Biochemist: How does a small protein grip a surface where greasy side chains lie among arginines and lysines, burying the former without stranding the charges? That is the problem on our target, a homing endonuclease LAGLIDADG domain-containing protein.

The target sequence: MQCRIVNEIIGKKPRTLTATEASWLAGVIDGEGSVGLYDYGKEGRRVYIQMSNTNKKFVEYMKKIIGCGSNITRYEFHRSHKGRKPIYHYGLKGSARCYVVLKQILPYLIIKKDKTVKIIKEIEEKPFGRWKNATKEARQRQSQLIKKSWKNPIHRLNRLEGIRKYYTEVKA

The starting design, a helical minibinder of 84 residues: SDDELFLRLFVYDLANDPDIALEVYNNMKKEGYSPEERKEFMEELADEFDGEDAEFLKRLAEVFGKDIEDKAEFIKRYKEVIAQ

Backbone model:
Amino acid sequence: MQCRIVNEIIGKKPRTLTATEASWLAGVIDGEGSVGLYDYGKEGRRVYIQMSNTNKKFVEYMKKIIGCGSNITRYEFHRSHKGRKPIYHYGLKGSARCYVVLKQILPYLIIKKDKTVKIIKEIEEKPFGRWKNATKEARQRQSQLIKKSWKNPIHRLNRLEGIRKYYTEVKA
Amino acid sequence: SDDELFLRLFVYDLANDPDIALEVYNNMKKEGYSPEERKEFMEELADEFDGEDAEFLKRLAEVFGKDIEDKAEFIKRYKEVIAQ
Repeated sequence: MQCRIVNEIIGKKPRTLTATEASWLAGVIDGEGSVGLYDYGKEGRRVYIQMSNTNKKFVEYMKKIIGCGSNITRYEFHRSHKGRKPIYHYGLKGSARCYVVLKQILPYLIIKKDKTVKIIKEIEEKPFGRWKNATKEARQRQSQLIKKSWKNPIHRLNRLEGIRKYYTEVKA
Repeated sequence: SDDELFLRLFVYDLANDPDIALEVYNNMKKEGYSPEERKEFMEELADEFDGEDAEFLKRLAEVFGKDIEDKAEFIKRYKEVIAQ
């Protein structure tokens, strides 16, 4: 079932980023973009990464690097007709897709690093969905998968000051 | 695997964001899946899980197994599933 069906039907998993791409994206998010988690209690949780800018090619490149997410939306400001450039918007939503991106850029974030650690932690520790009664086996399997994911060479060198430090110093 | 972790987190998104559920439904239709094939996909996905997650996915499979043209009707049926 797994990889082909996920990519074809569920939508594309975000790309595995090069160090250059991850560093660039972290800079964009620190300076221009936004990351967030809104917790609506029993209505669930919304996780997003987004960016708006007057330069269309800039916004398009962010989407190209991530490899999925929203269509790019053009907004006109309604104020004075003069001097206002349109704004282009890109967004990526969902815990699964944002988690993949955030783990890769985390080592390069400066301004939003602590916020991003908190978002990653909440995604990793919150029970599945609105179903509060995840089984012990399901929780254990997820914990094992998270530990294995952080051992991946792509993430291993980049996690020392983020989530791994949190789990070894705070959770131990 | 990393793909298994992604899938588990994605089921959380399906249970908590109707726009993500609708996106998946529309992607299946775009790829030419029949109602029966869409239902079977969701049932096979449910077999990867247990407990309330598996039950949720089986109920959602019934919705995916219907031809629903109206976004508001899809959201209504989705909400009936998550209300249980």

Structural biologist: Every structure and effect here is computed, and none is confirmed by experiment. Each step is made on the running best and compared with it.

Biochemist: If K79R were the only difference from the starting binder, would predicted binding remain the same?

Structural biologist: No, it is predicted to increase. K79, in binder helix 5, has no steady partner, whereas R79 forms a salt bridge with target E43. Arginine's broad guanidinium group probably engages that carboxylate more readily. K79R carries forward.

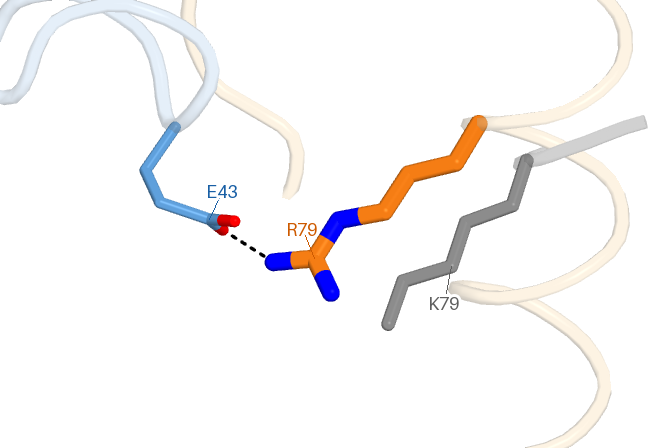
K79R beside target E43, with the old side chain gray, the new one orange and the target's residues blue. Each close-up shows one of several predicted models, with close polar atoms joined by dashes; some don't hold up in repeat predictions, and the text doesn't count them.

Biochemist: Suppose someone swaps in L7F and E48I. Is that an upgrade?

Structural biologist: No, a large predicted downgrade. In binder helix 1, position 7 trades target I9 for I10 and W150. In helix 3, position 48 leaves target M1, also for W150. The binder shifts, and its E4 loses a salt bridge to target R141. The greasier side chains may encourage a poorer placement, though their effects cannot be separated.

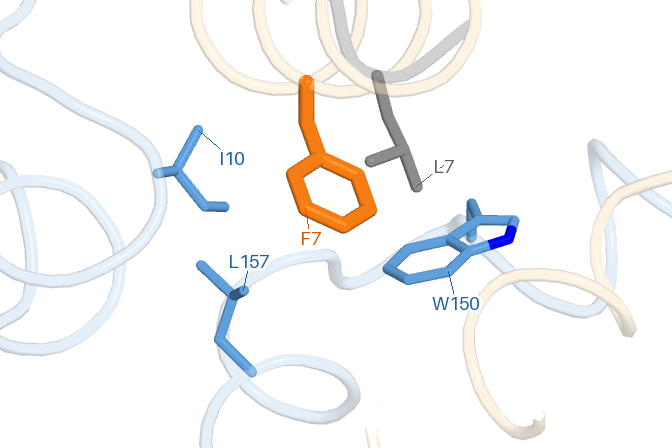
L7F with target I10, W150 and L157, the old binder laid onto the new pose.

Biochemist: Verdict on E4R?

Structural biologist: Detrimental, in the prediction. E4, early in binder helix 1, pairs with target R141 and rests against L145. Arginine instead touches target W150 and hydrogen-bonds to its backbone as the binder moves. Reversing the charge likely turns attraction to R141 into repulsion.

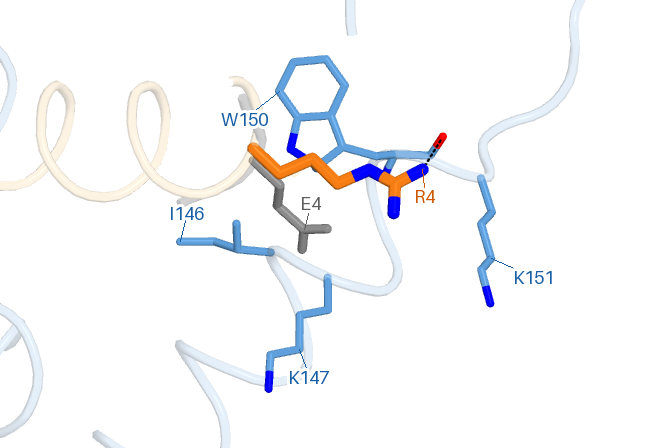
E4R with target I146, K147, W150 and K151, the old binder superimposed on the new pose.

Biochemist: Do E4K and E44M strengthen the binder's hold?

Structural biologist: No, modelled binding gets much weaker. Lysine gives up target R141 and L145 without finding a replacement, and the binder shifts. Position 44, in binder helix 3, has no lasting contact before or after. This fits a positive charge being unwelcome at position 4, but E44M may contribute.

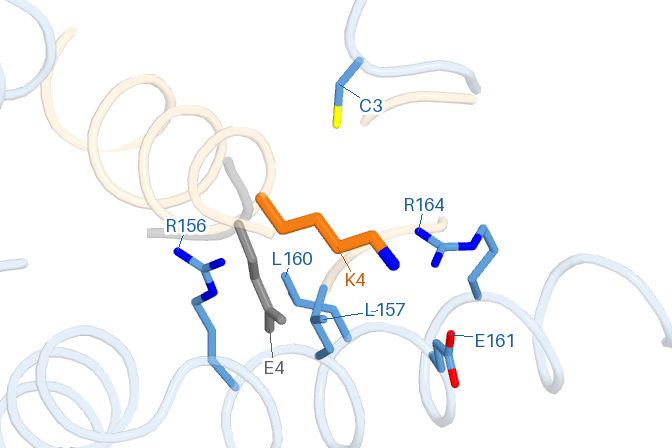
E4K with target R156, L157, E161 and R164, the old binder laid onto the new pose.

Biochemist: If E52S were the only difference from the running best, would binding stay the same?

Structural biologist: No, it is expected to decrease. E52, in binder helix 4, lies against target W131 and N133 and hydrogen-bonds to the latter. Serine keeps none of this, presumably because it is too short to reach.

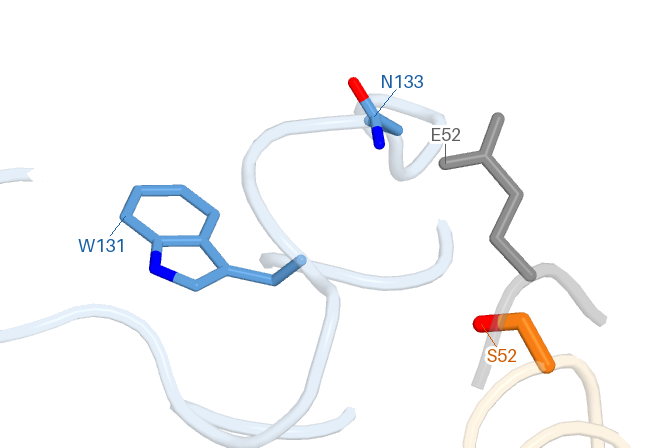
E52S with target W131 and N133.

Biochemist: Would swapping in R8K and Y12R be an upgrade?

Structural biologist: No, a steep computed downgrade. Both sit in binder helix 1. R8 is uncomfortably near the like-charged target R141, while lysine makes no stable contact. Y12 lies against target P127 and F128, but arginine moves to W131 and the binder is displaced. Losing a ring that fits against proline and phenylalanine may outweigh any electrostatic relief, though neither substitution is isolated.

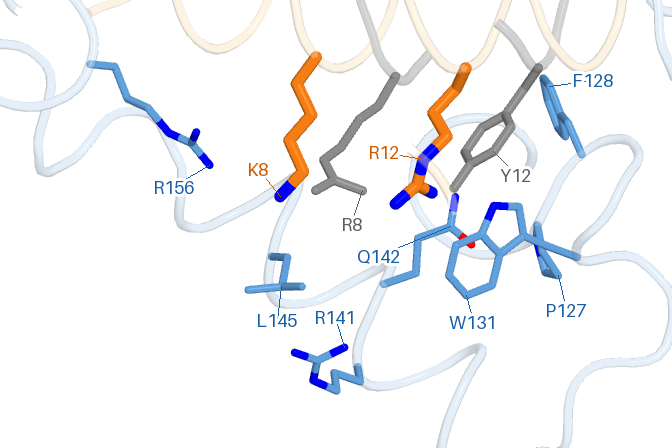
Y12R and R8K with target P127, F128, W131 and R141.

Biochemist: Verdict on L9V with I20Q?

Structural biologist: Strongly detrimental to predicted binding. L9, in binder helix 1, nestles against target A96, Y99 and I123, and I20, in helix 2, leans on target K93. The variant cannot be placed reliably, so its contacts are unknown. Valine is shorter and less suited to helices, and glutamine is polar, so either could spoil the packing.

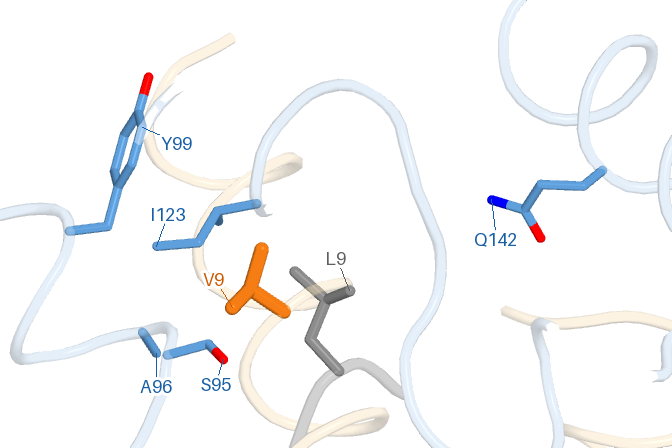
L9V with target A96, Y99 and I123.

Biochemist: Does E48A tighten the hold on the target?

Structural biologist: No, predicted binding weakens. Binder position 48 exchanges target M1 for W150, and the shifted binder loses its E4 bridge to target R141. The variant containing E48I rearranges similarly, so glutamate may help by discouraging that alternative placement.

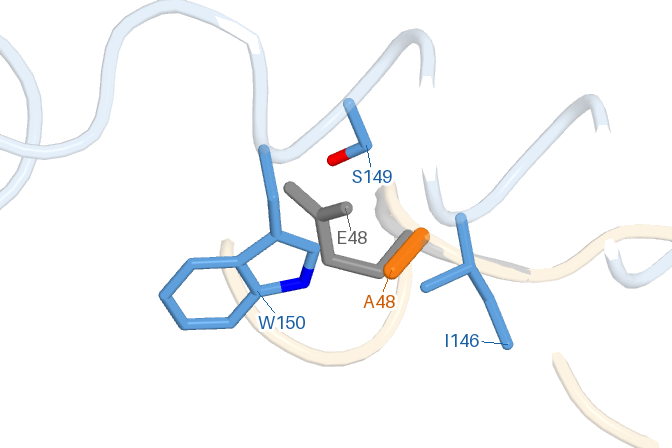
E48A with target I146, S149 and W150, the old binder overlaid on the new pose.

Biochemist: If Y12H and E48D were the only differences, would binding remain the same?

Structural biologist: No, it is predicted to fall sharply. Binder H12 stays against target P127 and F128, adding hydrogen bonds to their backbones and to R45. Binder D48 hydrogen-bonds to target W150 and forms a salt bridge with R156. Yet the binder moves, losing the hold of its E4 and L5 on target L145 and the bridge to R141. The new polar contacts apparently fail to compensate, and the blame cannot be divided.

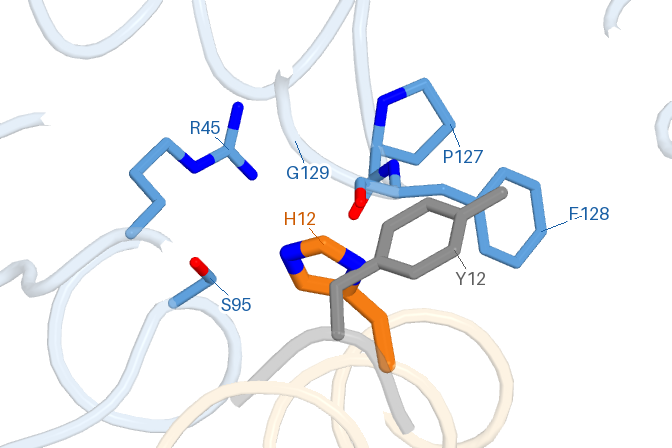
Y12H with target R45, P127 and F128, the old binder laid onto the new pose.

Biochemist: Suppose E44K goes in. An upgrade?

Structural biologist: No, a modelled downgrade. Binder E44 has no persistent partner, while lysine reaches target I5. Elsewhere, binder L5 loses target I146. Extra positive charge may suit this basic surface poorly, but the contacts offer no clear explanation.

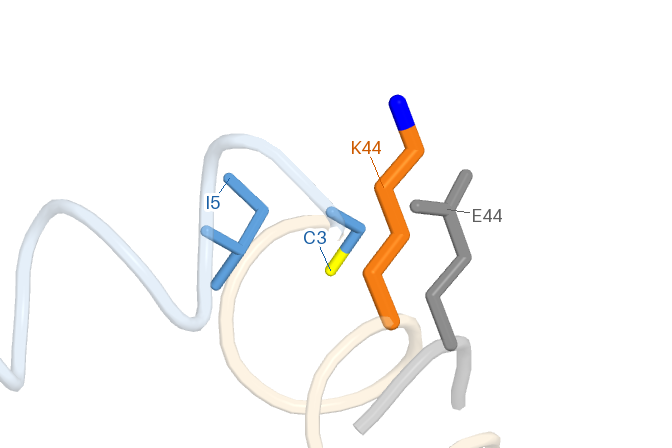
E44K with target C3 and I5.

Biochemist: Verdict on L5F plus F6W?

Structural biologist: Very detrimental, as computed. In binder helix 1, L5 touches target Y99, L145 and I146, while F6 fits among target I9, I10, K13, A96, R97 and V100. Afterwards the binder shifts. Its F5 meets target Y99 and P127, and its W6 retains only target K13 and A96, hydrogen-bonding to the A96 backbone. Together, the larger side chains seem too bulky for the original fit.

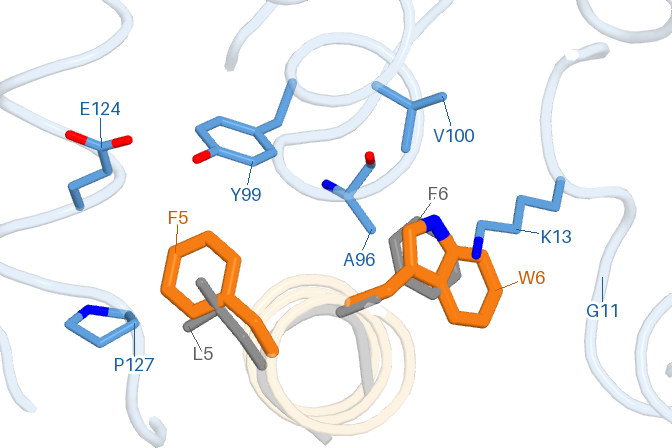
F6W and L5F with target K13, A96, Y99 and P127, the old binder superimposed on the new pose.

Biochemist: Does L5F strengthen binding when paired with F6Q?

Structural biologist: No, predicted binding is far weaker. Binder Q6 hydrogen-bonds to the backbone of target A96 and touches V100, but loses most of phenylalanine's neighbours. In the shifted complex, binder F5 lies against target Y99 and E124. A hydrogen bond probably repays little of the lost nonpolar packing, although L5F, common to both steps, could be responsible too.

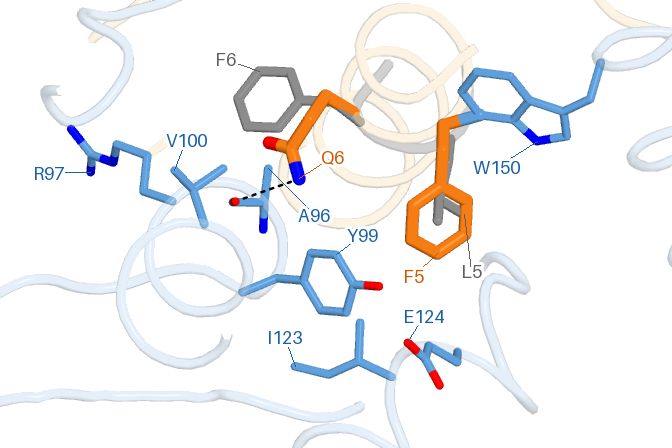
F6Q and L5F with target A96, Y99, V100 and E124, the old binder laid onto the new pose.

Biochemist: If M28H and D53P were the only differences from the running best, would binding be unchanged?

Structural biologist: No, it is expected to increase. M28, in binder helix 2, has no steady contact, whereas histidine hydrogen-bonds to target E8. In binder helix 4, position 53 touches target W131 either way, but proline's nonpolar ring may suit the indole better than a carboxylate does. Binder F6 also gains target K12 and P14, while binder E52 loses its hydrogen bond to target N133. Neither substitution can claim the gain alone, and both join K79R in the running best.

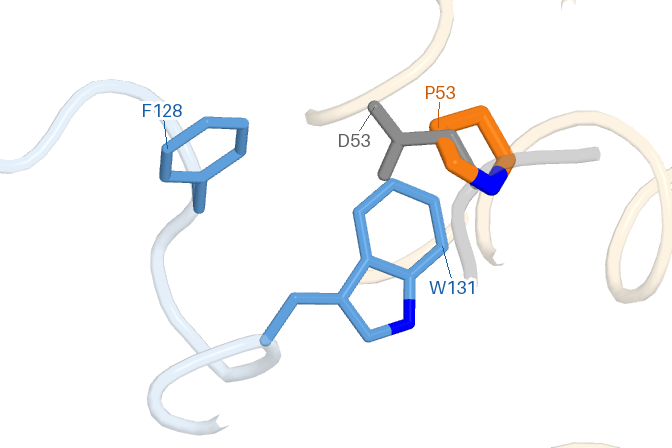
D53P with target F128 and W131.

Biochemist: Suppose someone introduces D13N and E48Y. Is that an upgrade?

Structural biologist: No, a severe predicted downgrade. D13, in binder helix 1, hydrogen-bonds to the side chain of target S95 and the backbones of S95 and A96. Those residues begin a helix, where exposed amides welcome a negative charge that asparagine lacks. Binder E48 rests on target V6, where tyrosine adds bulk. Either change could matter, and the variant has no trustworthy placement from which to read contacts.

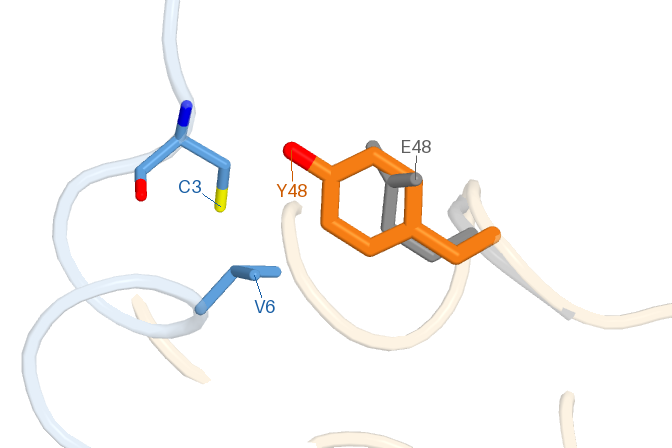
E48Y with target C3 and V6, the variant laid onto the earlier design's pose.

Biochemist: Verdict on V11L with R79K?

Structural biologist: Detrimental to modelled binding. V11, in binder helix 1, only grazes target W131, and leucine makes no lasting contact. Binder K79 keeps the salt bridge to target E43 here, so merely having that bridge cannot explain arginine's earlier advantage. Its geometry may matter, or V11L may carry a cost.

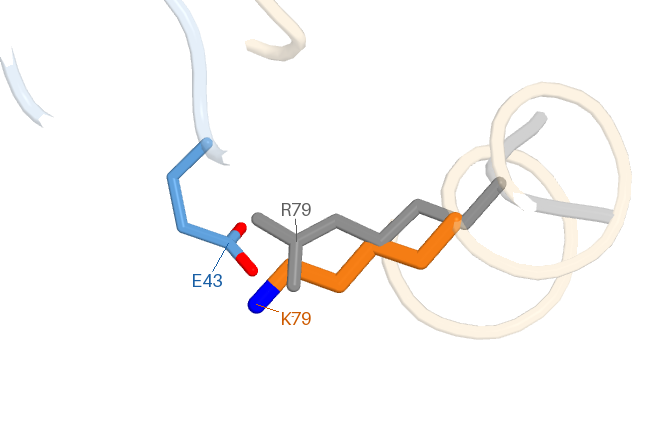
R79K with target E43.

Biochemist: Does Y12W strengthen how the binder holds on?

Structural biologist: No, predicted binding stays roughly where it is. Binder Y12 touches target P127, F128 and W131 and hydrogen-bonds to Q142. Tryptophan keeps F128 and W131, and gains elsewhere, including a hydrogen bond from binder N16 to target R130, may offset the losses. The running best retains tyrosine.

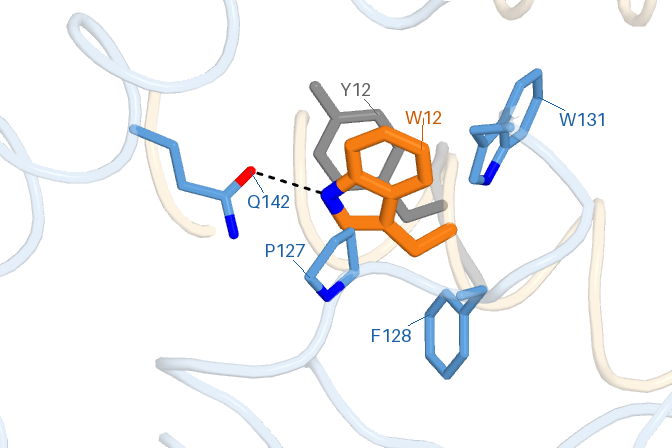
Y12W with target P127, F128, W131 and Q142.

Biochemist: Which design comes out best overall?

Structural biologist: The one carrying M28H, D53P and K79R, which has a confidently modelled interface and is predicted to bind far better than the start.

Its sequence: SDDELFLRLFVYDLANDPDIALEVYNNHKKEGYSPEERKEFMEELADEFDGEPAEFLKRLAEVFGKDIEDKAEFIKRYREVIAQ

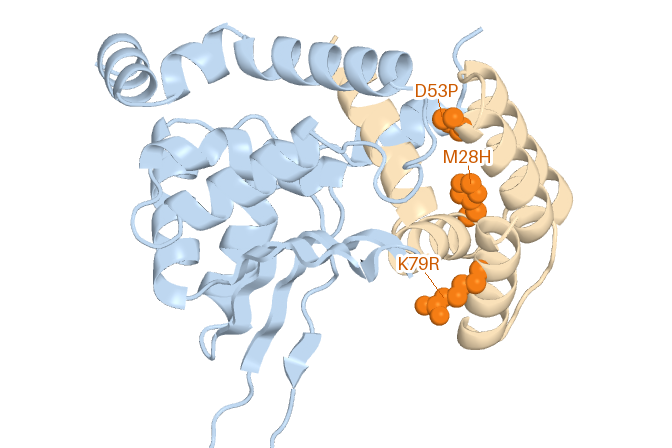
The final complex, with the target pale blue, the binder pale orange and the M28H, D53P and K79R side chains as orange spheres.

Biochemist: So what does this target want from a binder?

Structural biologist: The predictions favor a nonpolar face on binder helix 1, with L5 against target L145 and I146, and F6, L7, L9 and F10 covering the patch around target I9, A96 and Y99. Binder position 12 suits a large aromatic, either tyrosine or tryptophan, and D13 caps the target helix at S95.

Around that core they favor complementary charges, with binder D3, D17, D19 and E23 facing target K13, R46, K93 and R97, and binder R79 facing target E43. As a pair, they also favor binder H28 beside target E8 and binder P53 against target W131.

They disfavor positive charge at binder positions 4 and 44 and trimming of E48 or E52, even though E4, E44 and E52 lack steady contacts in the final complex. Paired substitutions that disturb the helix 1 core fare especially poorly. They also argue against reaching for target W150 at the expense of the existing fit, since every variant that gains that contact shifts position and is predicted to bind less well.